# A minibinder against SWSAP1: side chains at a helical interface

The target is the mammalian ATPase SWSAP1: MPAAGPPLLLLGTPGSGKTALLFAAALEAAGEGQGPVLFLTRRPLQSMPRGTGTTLDPMRLQKIRFQYPPSTRELFRLLCSAHEAPGPAPSLLLLDGLEEYLAEDPEPQEAAYLIALLLDTAAHFSHRLGPGRDCGLMVALQTQEEAGSGDVLHLALLQRYFPAQCWLQPDAPGPGEHGLRACLEPGGLGPRTEWWVTFRSDGEMMIAPWPTQAGDPSSGKGSSSGGQP

The starting design is an 88-residue minibinder: MVEDKPFGAMKILRLNRYMSRVGNSEEEKEERVDDLMELKKNLTLELVKKILDDMKKTNKKLPGDKKLKELIKEAEEFYEEFKKEEEQ

Predicted starting complex, target first:
Amino acid sequence: MPAAGPPLLLLGTPGSGKTALLFAAALEAAGEGQGPVLFLTRRPLQSMPRGTGTTLDPMRLQKIRFQYPPSTRELFRLLCSAHEAPGPAPSLLLLDGLEEYLAEDPEPQEAAYLIALLLDTAAHFSHRLGPGRDCGLMVALQTQEEAGSGDVLHLALLQRYFPAQCWLQPDAPGPGEHGLRACLEPGGLGPRTEWWVTFRSDGEMMIAPWPTQAGDPSSGKGSSSGGQP
Amino acid sequence: MVEDKPFGAMKILRLNRYMSRVGNSEEEKEERVDDLMELKKNLTLELVKKILDDMKKTNKKLPGDKKLKELIKEAEEFYEEFKKEEEQ
Repeated sequence: MPAAGPPLLLLGTPGSGKTALLFAAALEAAGEGQGPVLFLTRRPLQSMPRGTGTTLDPMRLQKIRFQYPPSTRELFRLLCSAHEAPGPAPSLLLLDGLEEYLAEDPEPQEAAYLIALLLDTAAHFSHRLGPGRDCGLMVALQTQEEAGSGDVLHLALLQRYFPAQCWLQPDAPGPGEHGLRACLEPGGLGPRTEWWVTFRSDGEMMIAPWPTQAGDPSSGKGSSSGGQP
Repeated sequence: MVEDKPFGAMKILRLNRYMSRVGNSEEEKEERVDDLMELKKNLTLELVKKILDDMKKTNKKLPGDKKLKELIKEAEEFYEEFKKEEEQ
């Protein structure tokens, strides 16, 4: 099986779909013969995120270990004692809401310390998993629409630790549809790609190339596969 | 200078994290968390020195641990650079 991808930073404003995408990634990583997954969030999920479908696979859900450290100190305690955690090492570590563990106006080093601890924890889990398996890392960070100076400095630091970044924006497509535009910055020399993520009425998450690429999702390859809904 | 401090902090954080792997008592675990909380809040020469001294004591208990020696060397280099910048 291919190795896990690089650490991924998921960025977006409130309501941009970060939690839904993280949860979808957790379910995917919890497939048959995969997992477990460690999902860290300060706030328990109040309802299932969109894109999980009307029927959750309970076997996958059972492989997702949710933990809710209520403070930065408890998060640090959890991460520092990860080597003592019972059971199999996770193959994916997720943190939803990195900003929930930072001061309101954090110094750049504050974010770097927390990110470094997360990276070191994922590396420890990769060592426990053994050859041929790696623990992935996905972290969601809420961006603010402020015209402040802090975002530029934090982006430079984030790029040192997260070569792969995914920017989420609420979609702009037609009326009655809900979705988001996902821009993947793969880091290094990889190409930037853009995707349209939509949530169908049956609860499925659908991913398609954004229409400004080689094909228009409404007209291109769609006509050749017109037998599908 | 901003770039150097976060990079140097990673060296101290990795050293402190490594100590968490070798420490066993609940008091030692809590001290490591306290150090991390203080490091995140306020990176000072005093805190870096404290962590470095703790690691050197552990090195005496684990004299064959090559990874610990490597981490100590990197942290000492950071401490000396940090000390020179503070004297400016």

Two binder helices lie against a helical surface of the target. The first covers target Ala112, Tyr113, Ala116 and Leu117, with salt bridges to Asp120 and Arg160. The second rests on target Thr72, Phe76 and Cys80, and pairs charges with Arg73, Arg77, Glu84 and Glu110.

All structures and effects on binding described here are computed, not measured. Each design makes replacements in the binder and is compared with the baseline, the best design so far.

## Val2 to Ile

Val2, at the start of the first helix, has no steady target contact. If it becomes Ile, predicted binding is comparable. The larger side chain finds no partner either, and the baseline stays.

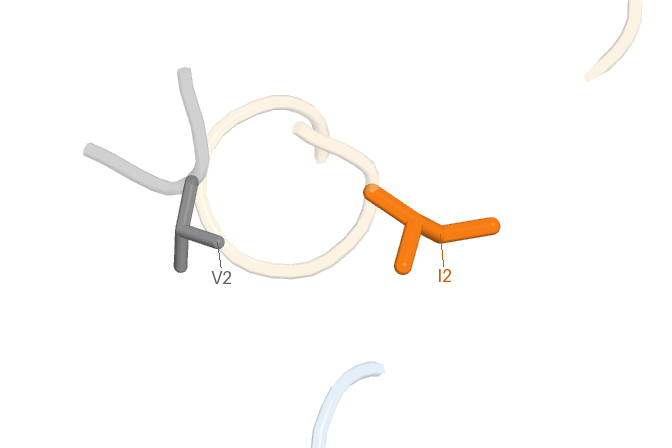
Val2 to Ile, with no target residue near enough to draw; close-ups show old side chains in gray, new ones in orange and target residues in blue. Here and below, any dashes link polar atoms that lie close in one sampled model; the text follows the consensus of the predictions, so the two can differ.

## Pro6 to Glu, Met10 to Val, Glu30 to Leu

Pro6 and Met10 pack on target Ala112 and Ala116 respectively, while Glu30 forms salt bridges with target Arg73 and Arg77. With Glu, Val and Leu in their places, the binder is predicted to bind less readily. No reliable pose emerges, so the new contacts are unknown, and no replacement can be singled out.

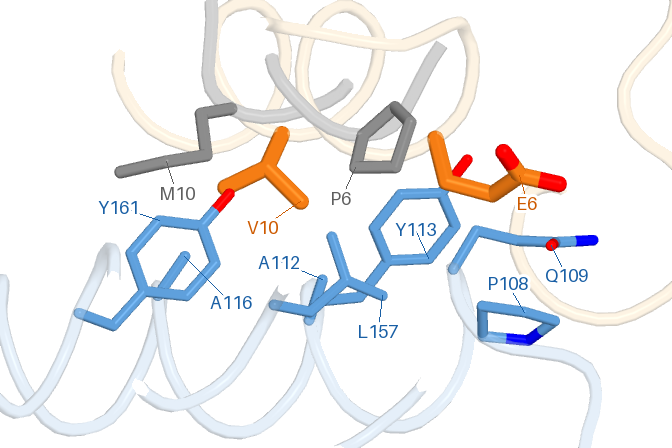
Pro6 to Glu and Met10 to Val, laid onto the earlier pose near target Ala112, Tyr113 and Ala116.

## Glu30 to Met

Glu30 alone changes, trading the carboxylate that faces the two target arginines for neutral Met. The computed outcome is a decline, again with an uncertain pose. Neither Met nor Leu can pair with arginine, which suggests that negative charge is useful here.

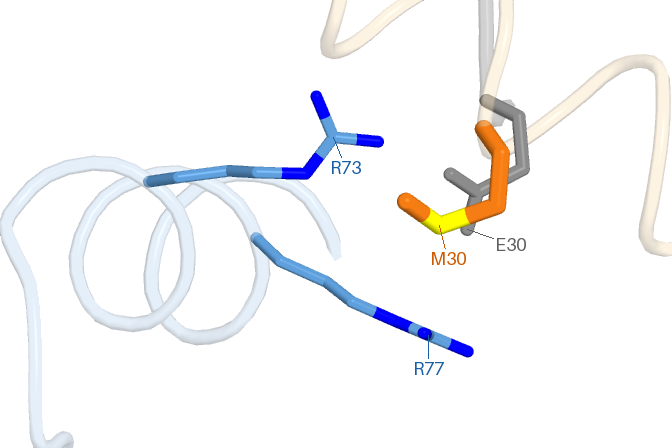
Glu30 to Met, beside target Arg73 and Arg77.

## Val2 to Ile, Ile12 to Leu, Val33 to Ile

Val2 and Ile12 have no steady partners, and Val33, in the second helix, packs on target Arg73 and Arg77. Replacing them with Ile, Leu and Ile places predicted binding above the baseline, and all three are carried forward.

Ile2 and Leu12 stay free, Ile33 only grazes target Arg77 and Ser81, and binder Leu36 leaves target Cys80. These contacts do not explain the gain.

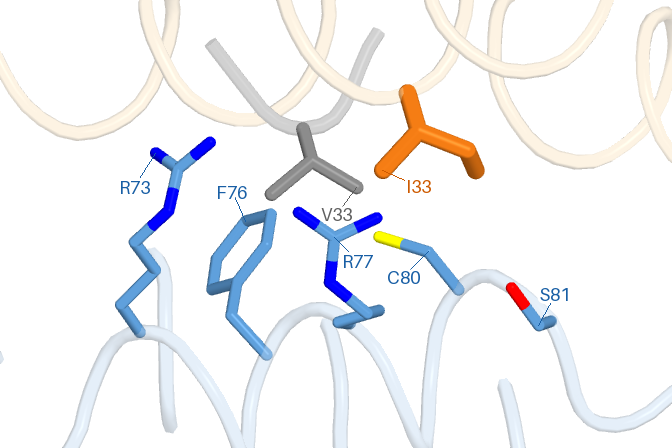
Val33 to Ile, near target Arg73, Arg77 and Ser81.

## Asn16 to Gly

Asn16, in the first helix, just brushes target Cys80. If it becomes Gly, binding is expected to be far poorer. The binder cannot be placed with confidence. Glycine favors helices poorly, so the cause may be a loosened helix as much as a lost contact.

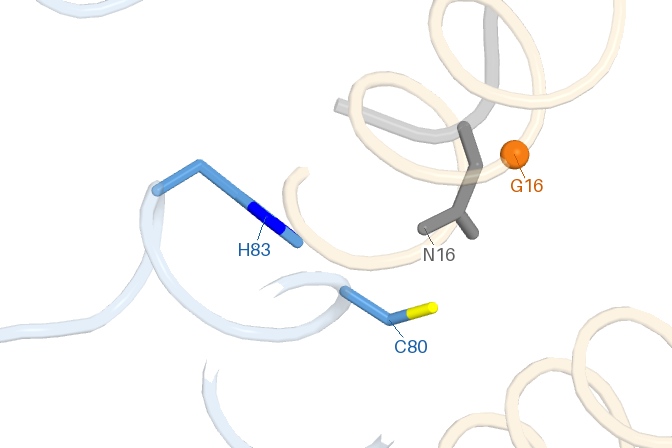
Asn16 to Gly, laid onto the earlier pose near target Cys80 and His83.

## Pro6 to Val, Met10 to Arg, Asn59 to Glu

Pro6 packs on target Ala112 and Tyr113, and Met10 on Tyr113, Ala116, Leu117 and Asp120. Asn59, in the third helix, has no steady contact. With Val, Arg and Glu respectively, the binder is predicted to bind more readily and becomes the baseline.

Val6 rests on target Gln109 and Tyr113, Arg10 keeps only Ala116, and Glu59 stays free. Binder Lys40 switches its salt bridge from target Glu110 to Asp105. Removing proline may regularize the helix, but the credit cannot be divided.

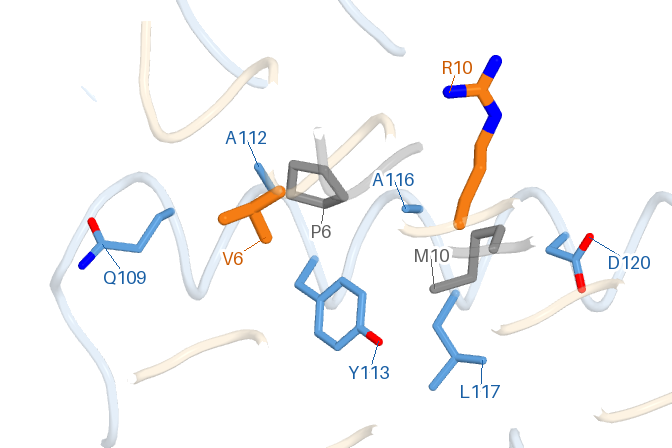
Pro6 to Val and Met10 to Arg, near target Gln109, Tyr113 and Ala116.

## Glu3 to Asp, Phe7 to Met, Leu13 to Ala

Glu3 lies on target Pro108 and Gln109. Phe7 covers target Ala112, Ala116, Leu119 and Tyr161, and Leu13 covers Phe76, Tyr113 and Leu117. They become Asp, Met and Ala, and the computed outcome is a decline.

Asp3 takes over the salt bridge to target Arg160 from binder Asp4, but Met7 retains only Tyr161 and Ala13 only Tyr113. Thinner hydrophobic packing is a plausible cause.

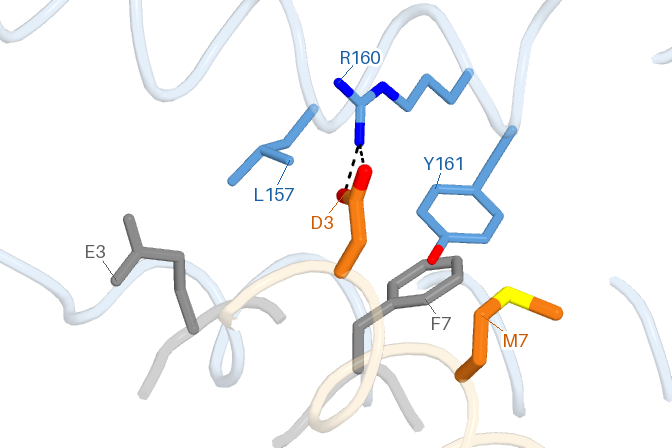
Glu3 to Asp and Phe7 to Met, near target Leu157, Arg160 and Tyr161.

## Ile2 to Tyr, Asp4 to Asn, Val6 to Ile

Ile2 touches target Gln109, Asp4 pairs with Arg160, and Val6 packs on Gln109 and Tyr113. Replacing them with Tyr, Asn and Ile puts predicted binding below the baseline.

Tyr2 moves to target Pro108, and Ile6 to Ala112 and Tyr161. Neutral Asn4 loses the salt bridge, which may contribute, although it is not tested alone.

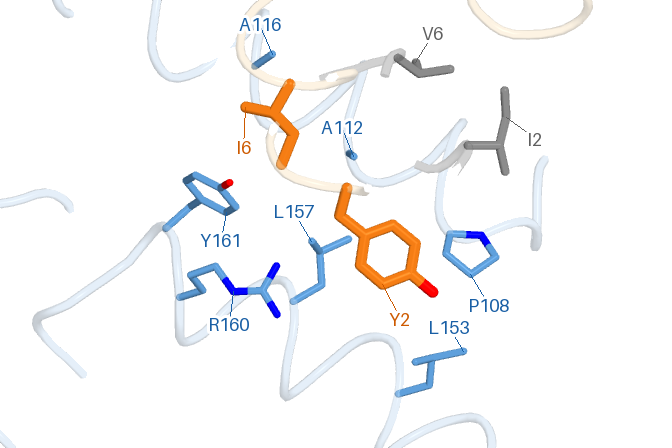
Val6 to Ile and Ile2 to Tyr, near target Pro108, Ala112 and Tyr161.

## Leu13 to Glu, Arg14 to Gln, Lys40 to Met

Leu13 sits on the target's Phe76, Tyr113 and Leu117. Arg14 pairs with target Asp120, while Lys40 pairs with Asp105 and packs on Glu110 and Tyr113. If they become Glu, Gln and Met, binding is likely to be poorer.

The pose shifts. Met40 adds packing on target Thr72 and Phe76, but both salt bridges disappear, and Glu13 brings a like charge close to Asp120. The acidic target surface probably disfavors this combination.

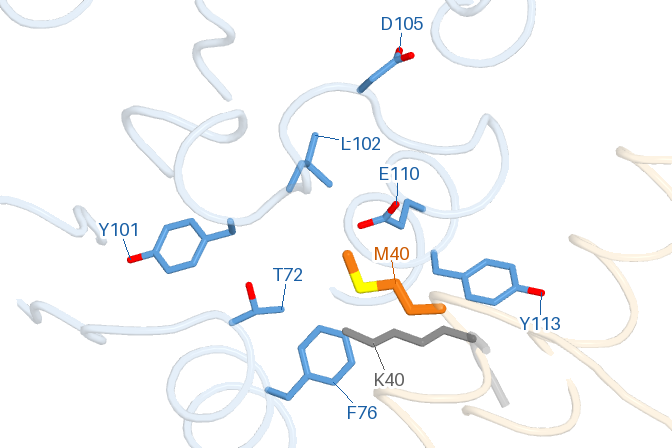
Lys40 to Met, near target Thr72, Phe76, Asp105 and Glu110.

## Arg17 to Lys

Arg17 forms a salt bridge with target Asp120, packs against His124, and hydrogen-bonds to His83, Thr121 and the Leu79 backbone. With Lys here, the binder is predicted to bind far less readily.

Lys17 keeps the salt bridge and touches target Cys80 and His83, but loses Leu79, Thr121 and His124. Charge alone appears insufficient: a single amine cannot match the spread of hydrogen bonds from arginine's flat guanidinium group.

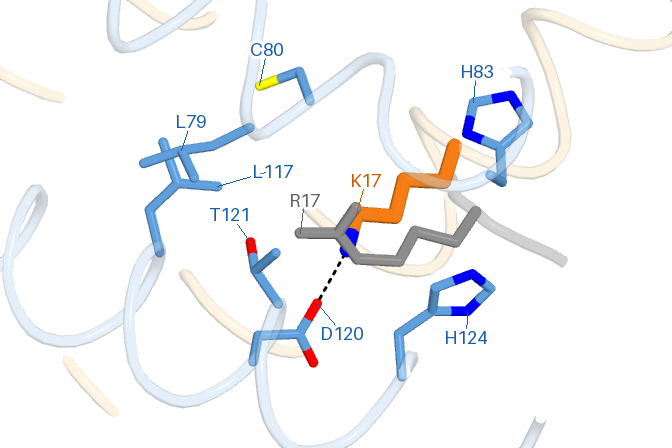
Arg17 to Lys, among target Leu79, His83, Asp120 and Thr121.

## Arg10 to Glu, Arg17 to Met, Leu39 to Ala

Arg10 rests on target Ala116, Arg17 holds its polar network, and Leu39 packs on target Tyr113. They become Glu, Met and Ala, and the modelled result is a decline.

In a shifted pose, Glu10 hydrogen-bonds to target Tyr161 and Ala39 scarcely reaches Tyr113. Met17 packs on target Leu79, Cys80, Leu117 and Asp120 without polar bonds. This fits a preference for Arg17, though the other replacements may share the cost.

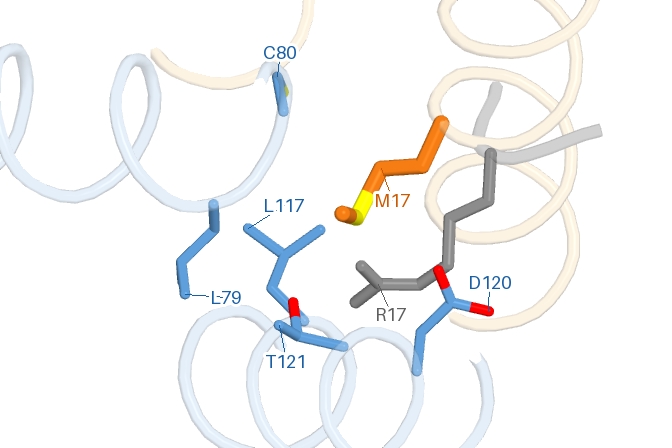
Arg17 to Met, near target Leu79, Cys80, Leu117 and Asp120.

## Arg10 to Phe

Arg10 touches only target Ala116. Replacing it with Phe places predicted binding far below the baseline.

Phe10 keeps that contact, but binder Phe7 loses target Ala116 and Leu119, and binder Asp4 loses Arg160. The rigid ring may displace its neighbors where a flexible chain can adapt.

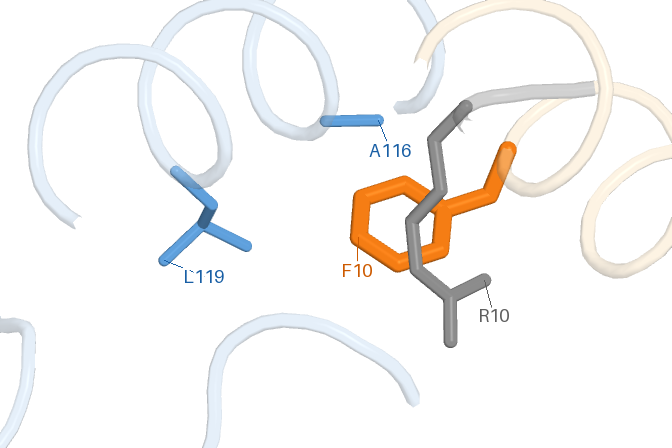
Arg10 to Phe, near target Ala116 and Leu119.

## Lys11 to Met

Lys11, in the first helix, has no steady target contact. If it becomes Met, binding is expected to be far better, and this design becomes the baseline.

Met11 has no partner either, but the pose shifts. Binder Ile2 gains target Leu157 and Tyr161, Val6 trades Gln109 and Tyr113 for Ala116, and Asp4 releases Arg160. The effect seems indirect, perhaps a reseating of the helix.

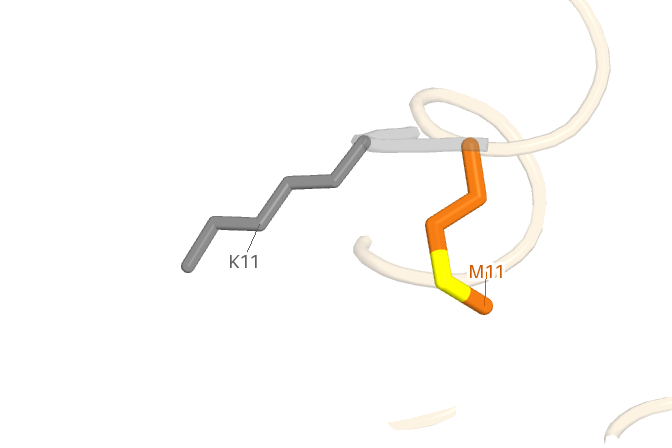
Lys11 to Met, with no target residue near enough to draw.

## Ala75 to Leu

Binder Ala75 lies in the fourth helix, without a steady target contact. With Leu there, the binder is predicted to bind about as before. Leu75 also stays out of the interface, a few contacts change elsewhere, and the baseline stands.

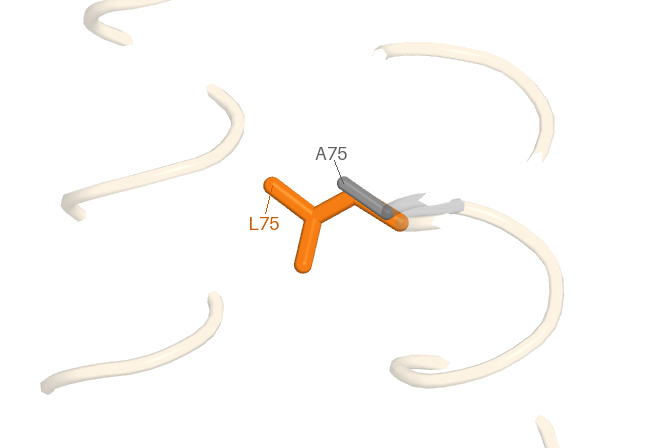
Ala75 to Leu, with no target residue near enough to draw.

## Ala9 to Val, Leu36 to Phe, Leu39 to Ile

Ala9 packs on target Tyr113 and Leu117, and Leu39 on Tyr113. Leu36 covers target Phe76 and Leu117 and makes a backbone hydrogen bond to Tyr113. They become Val9, Phe36 and Ile39, and the computed outcome is a decline.

Val9 keeps its partners. Phe36 adds target Thr72 but loses the hydrogen bond, Ile39 leaves Tyr113, and binder Ile2 loses Leu157 and Tyr161. The altered shapes may fit less well around Tyr113.

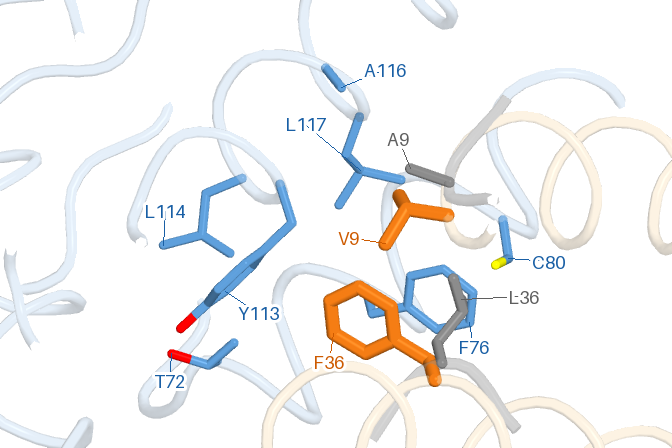
Leu36 to Phe and Ala9 to Val, near target Thr72, Phe76, Tyr113 and Leu117.

## The resulting design

The best design carries Ile2, Val6, Arg10, Met11, Leu12, Ile33 and Glu59. Its modelled interface is confident, and its predicted binding is far better than at the start.

Its sequence is: MIEDKVFGARMLLRLNRYMSRVGNSEEEKEERIDDLMELKKNLTLELVKKILDDMKKTEKKLPGDKKLKELIKEAEEFYEEFKKEEEQ

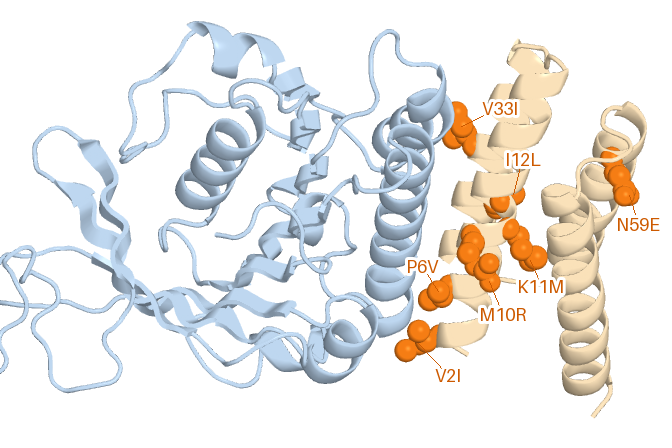
The final complex, with the target pale blue, the binder pale orange and side chains that differ from the start as orange spheres.

## What SWSAP1 wants from a binder

The predictions favor a hydrophobic center bordered by matched charges. Binder Ala9, Leu13, Leu36, Met37 and Leu39 cover target Phe76, Tyr113 and Leu117, while aliphatic Ile2 and Val6 reach Tyr161. Basic Arg14 and Arg17 meet target Asp120, and Lys40 meets Glu110. Acidic Glu30 and Asp34 face target Arg73, and Glu3 faces Arg160. Met11 is strongly favored despite having no steady target contact.

The clearest things to avoid are Lys at binder position 17, Gly at 16, Phe at 10 and a hydrophobic residue in place of Glu30. Shrinking or charging Leu13, and reshaping Leu36 or Leu39, also look unfavorable, though that evidence comes only from combined replacements.